# Mutating a nanobody against a Lentzea transcriptional activator domain protein

The target is a transcriptional activator domain-containing protein from Lentzea, and our sequence may cover just one domain of it.

Target sequence: MCEAEITEVRARYVHNLLALGELRLVTADPVQAWRLADRALRLEPFEPRGHRLALAAALRARNPQRTAETRARVLDSLRQLGVRPDPATEILLRQSVSS

The site is mostly helical, mixing hydrophobic side chains with arginines. The binder is a 117-residue nanobody, numbered sequentially rather than by an antibody scheme.

Starting design: EVQLVESGGGLVQPGGSLRLSCAASGGTNSDDVMGWFRQAPGKEREFVAAIVQDIVFTAYADSVKGRFTISADNSKNTAYLQMNSLKPEDTAVYYCAKIDNADGFDWGQGTLVTVSS

Predicted structure:
Amino acid sequence: MCEAEITEVRARYVHNLLALGELRLVTADPVQAWRLADRALRLEPFEPRGHRLALAAALRARNPQRTAETRARVLDSLRQLGVRPDPATEILLRQSVSS
Amino acid sequence: EVQLVESGGGLVQPGGSLRLSCAASGGTNSDDVMGWFRQAPGKEREFVAAIVQDIVFTAYADSVKGRFTISADNSKNTAYLQMNSLKPEDTAVYYCAKIDNADGFDWGQGTLVTVSS
């Protein structure tokens, strides 16, 4: 398998993890949703969709420690990349402070 | 028990738009997720879109992303699905669902959307 095919397989896998995680979040399994987002972020640390899923899952699970850890992880990733969060991520980051 | 009343379905031409509404009634201790699923003839019910009402988070099926927008009006306990750029493959019965972390799914009766010239 060439490098282009390996990159495509990883991208497809990350996409599938996040799609399943979003479904798990909205069908009442925020703990599993967080685990799927965590796995996706281990492969693609800067993926904004993964950041948003992890934050939303932690908030919906009502887990303050996990919420704080996830917030810190996302902020650290944004700082490393030198970018500002997109509007949807920014909203979730703001909500993660008040939980 | 939550009661869900869907409206807004109908016949529309390809490229057209429809807005579905889902009004929820009945007491609940936790109002978490409002969502839309659809079922085309001969197919299984599939996820379309959902909004988590107590935080700002939405999720969409890949097939509708960019064309459909879910929103909610918490003062009316109502969720909306704005469907733009409709295609014949969007033809289905659309079901509203209310999803509680502890109690599972409550379903509406369904509203038919037909996209045909």
């Amino acid at each position: 398998m060439c490098e282009a095919e390996i990159t495509e397989v990883r991208a497809r896998y990350v996409h599938n993890l996040l799609a399943l995680g979003e479904l798990r979040l909205v069908t009442a399994d925020p703990v599993q949703a967080w685990r799927l987002a965590d796995r996706a972020l281990r492969l693609e640390p800067f993926e904004p969709r993964g950041h948003r899923l992890a934050l939303a899952a932690a908030l919906r699970a009502r887990n303050p420690q996990r919420t704080a850890e996830t917030r810190a992880r996302v902020l650290d990733s944004l700082r490393q990349l030198g970018v500002r969060p997109d509007p949807a991520t920014e909203i979730l980051l703001r909500q993660s402070v008040s939980s | 028990e939550v009661q869900l009343v869907e409206s807004g379905g109908g016949l529309v031409q390809p490229g057209g738009s429809l807005r579905l509404s889902c009004a929820a009634s009945g007491g609940t201790n936790s109002d978490d997720v409002m969502g839309w699923f659809r079922q085309a003839p001969g197919k299984e019910r599939e996820f379309v879109a959902a909004i988590v009402q107590d935080i700002v988070f939405t999720a969409y099926a890949d097939s509708v992303k960019g064309r459909f927008t879910i929103s909610a009006d918490n003062s009316k306990n109502t969720a909306y699905l704005q469907m733009n750029s409709l295609k014949p493959e969007d033809t289905a019965v659309y079901y509203c669902a209310k999803i509680d972390n502890a109690d599972g799914f409550d379903w509406g009766q369904g509203t038919l959307v037909t996209v045909s010239s």

Every structure and binding outcome here is computed from models, not measured. A script chooses the mutations, and each variant is built on and compared with the running best. Mutated positions always belong to the binder.

## D32->E/A50->L/D54->I/F105->T

D32 grazes target R60, A50 rests on target V26, D54 forms a salt bridge with target R62, and F105 contacts target T27. Should we worry about changing all four?

Result: Yes, binding is predicted to worsen.

The model finds no reliable pose. Crowding at position 50 or the missing salt bridge could contribute, but neither is tested alone.

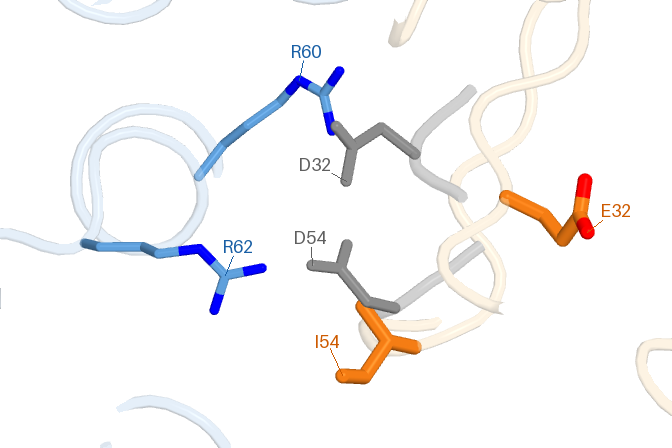
D54->I and D32->E on the earlier pose near target R60 and R62, with old side chains gray, new ones orange and target residues blue. Each close-up shows one of several predicted models, with close polar atoms joined by dashes; the discussion ignores those that don't recur across predictions.

## V52->I

V52, in CDR2, leans on target R60. Is isoleucine likely to hurt the interaction?

Result: No, it is predicted to help greatly, and becomes the running best.

I52 keeps R60 and also reaches target L25 and V26, so its extra carbon probably fills a hydrophobic gap. Binder D54 gains a salt bridge to R60, while binder N101 loses its hydrogen bond there.

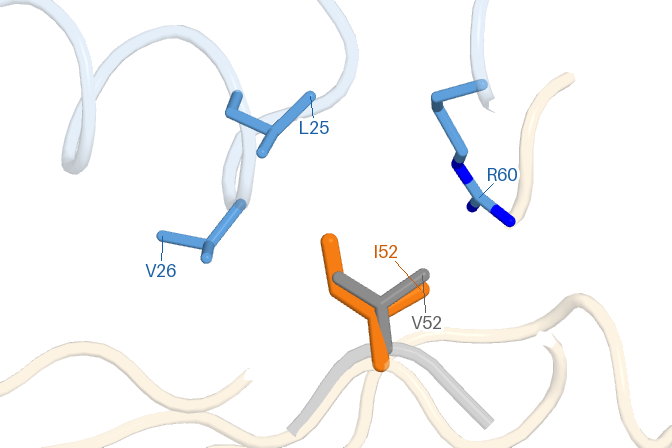
V52->I with target L25, V26 and R60.

## V33->T

V33, in CDR1, sits against target V26. Does threonine give better predicted affinity?

Result: No, it comes out about equal, and valine stays.

Similar in shape, T33 keeps V26 and adds a hydrogen bond to target R60. The cost of shielding a hydroxyl from water may cancel that gain.

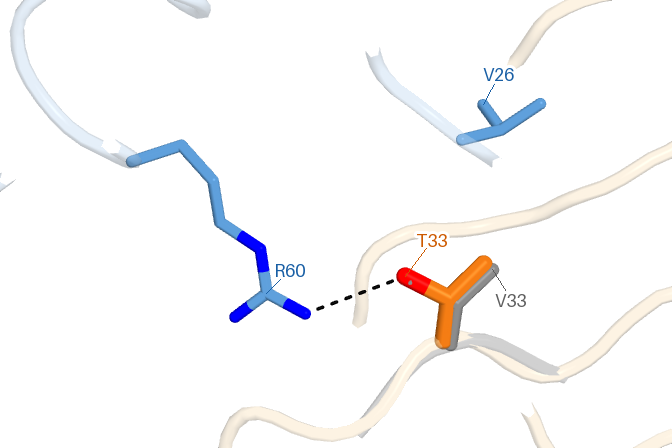
V33->T with target V26 and R60.

## D32->F/V33->N/I55->L/F57->R

D32 brushes target R60, V33 contacts target V26, and I55 meets target A56. F57 lies across target L25, L53 and A56. Any benefit from these replacements?

Result: None. They are a large predicted liability.

No dependable pose emerges. Putting arginine on a hydrophobic patch is a plausible culprit, though three other mutations accompany it.

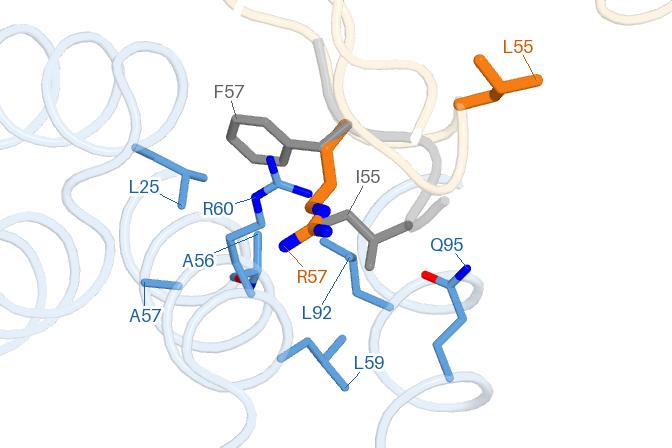
F57->R and I55->L on the earlier pose, near target L25, A56, L59 and Q95.

## D31->W/I55->G/A59->G/I99->W

D31 makes a backbone hydrogen bond to target R60 and a salt bridge to target R62. I55 contacts target A56, A59 skims target E22 and V26, and I99 meets target T27. Does this set improve or worsen modelled binding?

Result: It worsens the prediction sharply.

The model cannot place this variant confidently. The glycines may remove useful packing and the tryptophans may crowd the interface.

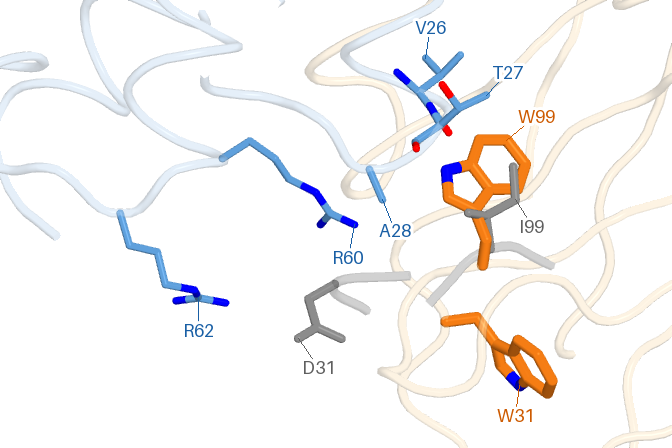
I99->W and D31->W on the earlier pose, near target V26, T27, A28, R60 and R62.

## D100->Y

D100, in CDR3, only grazes target A28. Which way does tyrosine move the predicted affinity?

Result: Upward, making this the running best.

Y100 also just grazes A28. Binder F57 gains target E22, but the D31 salt bridge to target R62 disappears, as do contacts from binder F47 to target V26 and binder F105 to target T27. These shifts do not explain the gain.

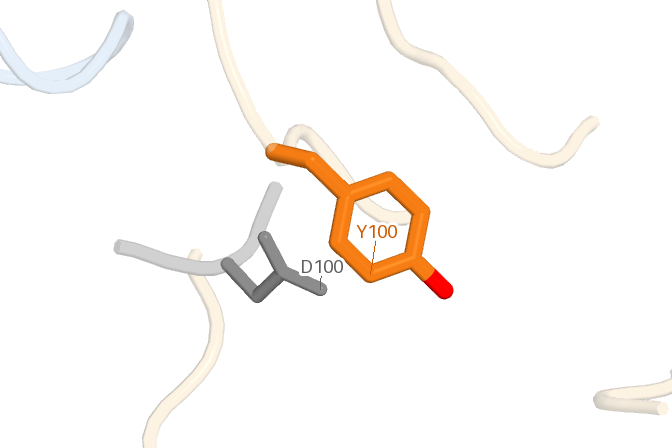
D100->Y, with no target residue close enough to draw.

## V56->L/A102->R

V56 lightly touches target I91 and Q95, and A102 lightly touches target T27. Might this pair wreck binding?

Result: No, it should enhance predicted binding, and both mutations carry forward.

The longer L56 settles against I91, and binder D31 regains target R62, though binder D54 loses a backbone hydrogen bond to Q95. R102 lands near the like-charged target R24, so leucine is the more obvious explanation, although untested alone.

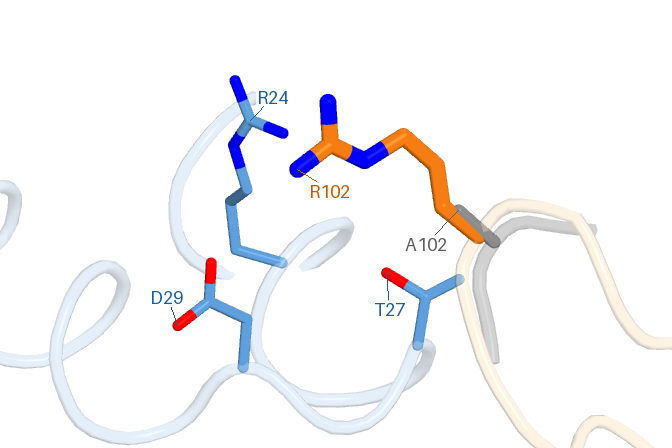
A102->R with target R24, T27 and D29.

## N29->F

N29, in CDR1, has no lasting target contact. Could phenylalanine hurt the interaction?

Result: Yes, it is predicted to hurt, so asparagine stays.

F29 makes no stable contact either, but binder D31 loses its bonds to target R60 and R62. The mutation may reshape the loop.

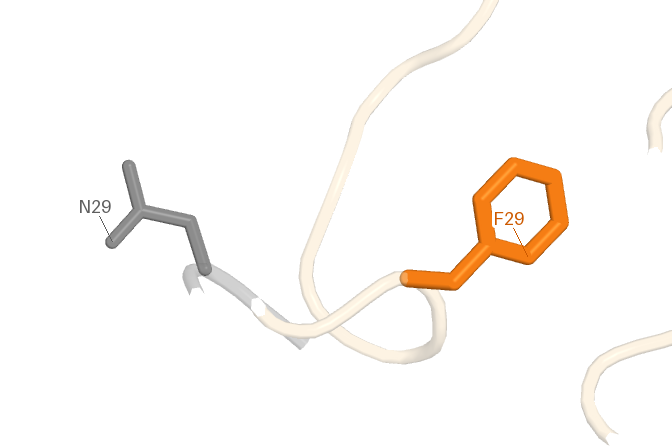
N29->F, with the old binder laid onto the new pose and no target residue close enough to draw.

## F105->L

F105, in CDR3, no longer holds a consistent target contact. Does leucine give better predicted affinity?

Result: No, the prediction is far poorer.

L105 also stays off the target. Binder F47 regains target V26, but binder D54 loses its salt bridge to target R60, and binder I55 its backbone hydrogen bond to target Q95. The aromatic ring may support the binding loops indirectly.

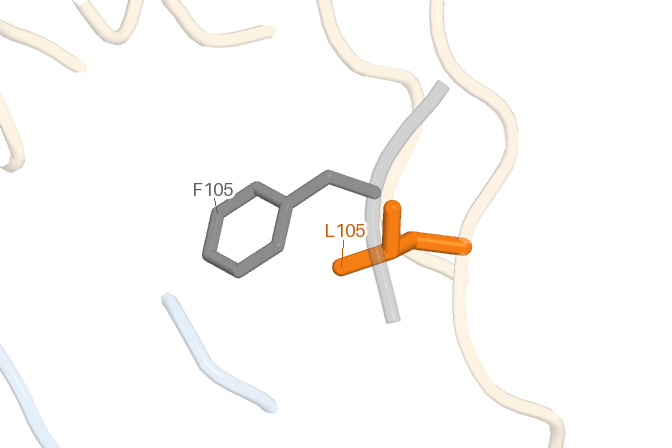
F105->L, with no target residue close enough to draw.

## D32->S/V33->T

D32 now has no persistent target contact, while V33 rests on target V26. Is there any benefit in this pair?

Result: None. It is a predicted liability.

S32 stays out of contact, and T33 only skims target V26 and R60. Threonine alone was neutral earlier, which casts suspicion on serine, but the background has since changed.

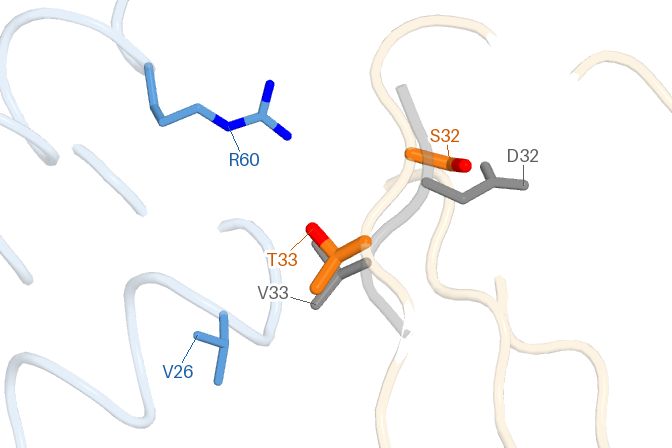
V33->T and D32->S with target V26 and R60.

## T28->N

T28, in CDR1, makes no sustained target contact. Does asparagine improve or worsen modelled binding?

Result: Neither. It looks neutral, and threonine stays.

N28 also stays clear, so swapping small polar side chains here probably matters little.

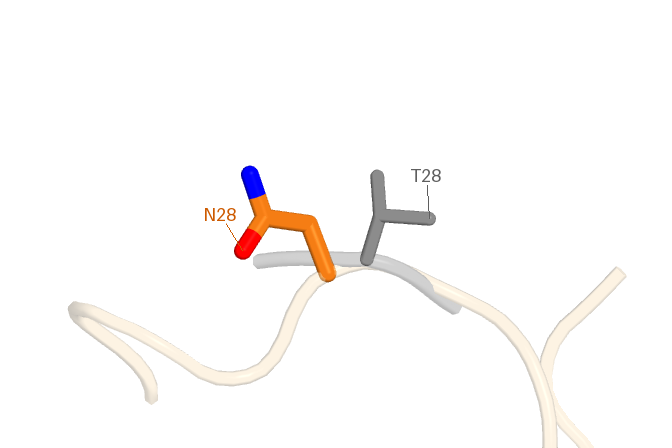
T28->N, with no target residue close enough to draw.

## I52->Q

I52 nestles against target L25, V26 and R60. Where does glutamine take the predicted affinity?

Result: Steeply downward.

No trustworthy pose remains. A polar amide probably suits this hydrophobic spot poorly, whereas valine fits and isoleucine fits better.

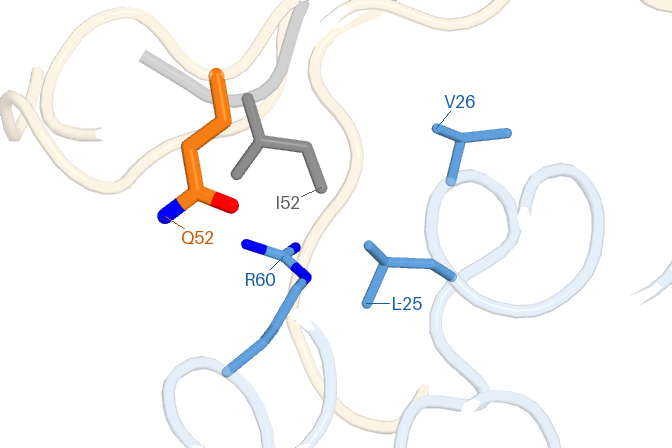
I52->Q with target L25, V26 and R60.

## A59->G

A59, in CDR2, now presses against target E22. Should removing its methyl group worry us?

Result: Yes, binding is predicted to become much worse.

The model loses confidence in any pose. Glycine removes the side chain and makes the backbone more flexible, and either could matter.

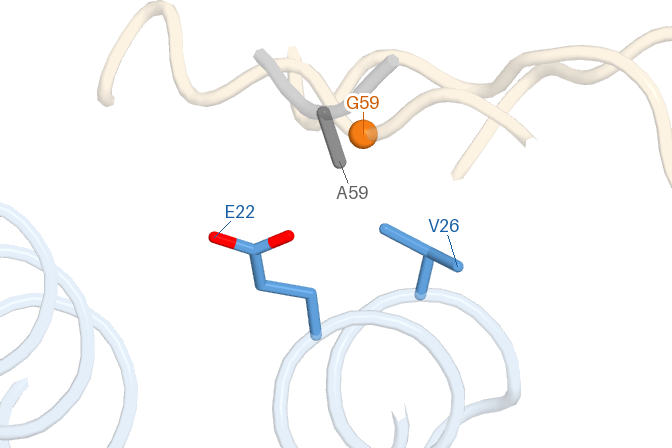
A59->G with target E22 and V26.

## N29->F/D31->K/V33->T/D54->S

N29 sits off the target, and V33 contacts target V26. D31 bonds to target R60 and R62, while D54 forms a salt bridge with R60. Are these mutations likely to hurt the interaction?

Result: No, they are predicted to help, and all four join the running best.

F29 and K31 have no stable target contacts, and S54 grazes target Q95. T33 keeps V26 and hydrogen-bonds to R60, perhaps partly replacing the aspartates. Since N29->F alone scored worse and V33->T alone was neutral, context seems important, and no single mutation earns the credit.

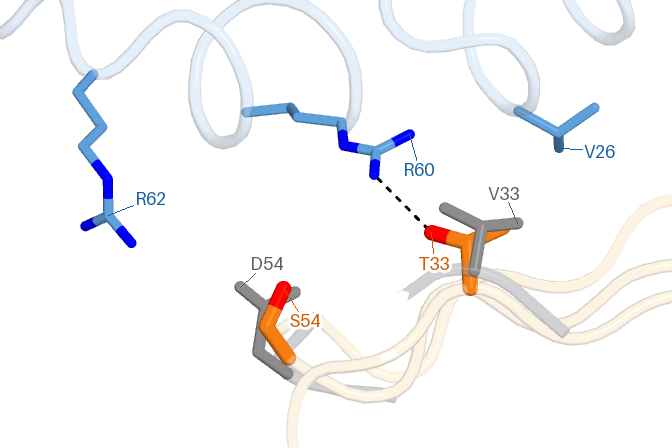
V33->T and D54->S with target V26, R60 and R62.

## A50->M/A59->N/I99->K/N101->H

A50 contacts target V26, A59 target E22, and I99 target T27. N101 brushes target T27 and A28. Does this combination give better predicted affinity?

Result: No, it is predicted to be far poorer.

There is no convincing pose. Enlarging two alanines may crowd the interface, and lysine puts charge at a packing position, but the effects cannot be separated.

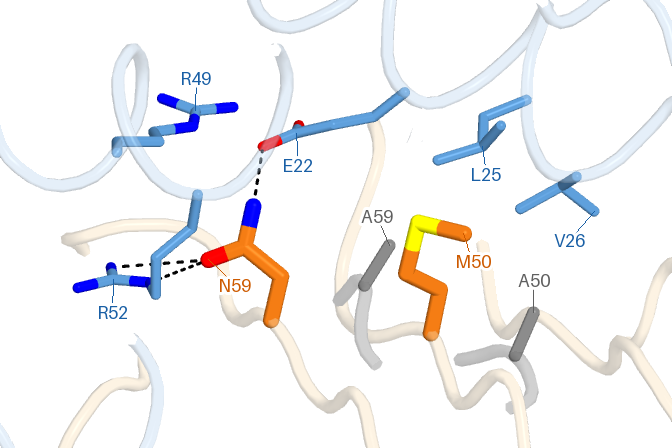
A50->M and A59->N with target E22, L25, V26, R49 and R52.

## S54->Y/I55->L

S54 skims target Q95. I55 rests against target A56 and Q95, and hydrogen-bonds to Q95 through its backbone. Any benefit from this pair?

Result: None. It carries a heavy predicted penalty.

Y54 only brushes target R60 and Q95. L55 keeps A56 but trades Q95 for target L59 and L92, and binder K31 approaches the like-charged target R62. Either mutation may have shifted the loop unfavorably.

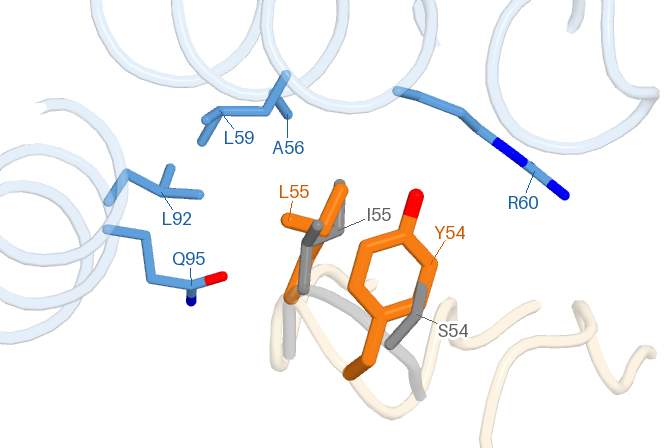
I55->L and S54->Y with target A56, L59, R60, L92 and Q95.

## N101->T

N101, in CDR3, makes glancing contact with target T27 and A28. Does threonine improve or worsen modelled binding?

Result: It worsens the prediction greatly, so asparagine stays.

T101 makes the same light contacts, while binder F57 loses target E22. That hardly explains so large a drop, though a branched side chain might alter the loop's shape.

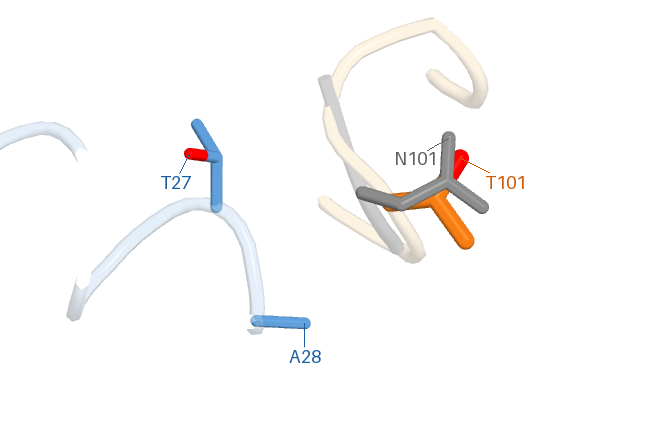
N101->T with target T27 and A28.

## What this target wants from a binder

The overall best design carries N29->F/D31->K/V33->T/V52->I/D54->S/V56->L/D100->Y/A102->R. It has a confidently modelled interface and far better predicted binding than the start.

Final sequence: EVQLVESGGGLVQPGGSLRLSCAASGGTFSKDTMGWFRQAPGKEREFVAAIIQSILFTAYADSVKGRFTISADNSKNTAYLQMNSLKPEDTAVYYCAKIYNRDGFDWGQGTLVTVSS

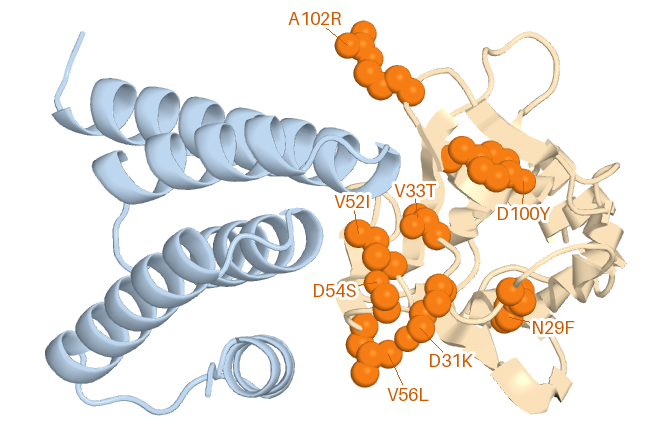
The final complex, with the target pale blue, the binder pale orange and changed side chains as orange spheres.

The predictions favor a hydrophobic CDR2. Isoleucine at binder position 52 has the clearest support, meeting target L25, V26 and R60. Binder F57 spans target E22, L25, R52, L53 and A56, while binder I55 holds target A56 and Q95, and binder L56 reaches target I91. Small alanines at binder positions 50 and 59 fit against target V26 and E22, though only 59 is tested alone.

Around this core, binder F47 meets target L23 and binder I99 meets target T27. Binder T33 and D62 hydrogen-bond to target R60 and H15, respectively. Salt bridges to the target's arginines appear dispensable in the right combination.

The predictions argue against glutamine at binder position 52, glycine at 59, threonine at 101 and leucine at 105. They also favor care with CDR3, where residues that hardly touch the target can still change modelled binding considerably.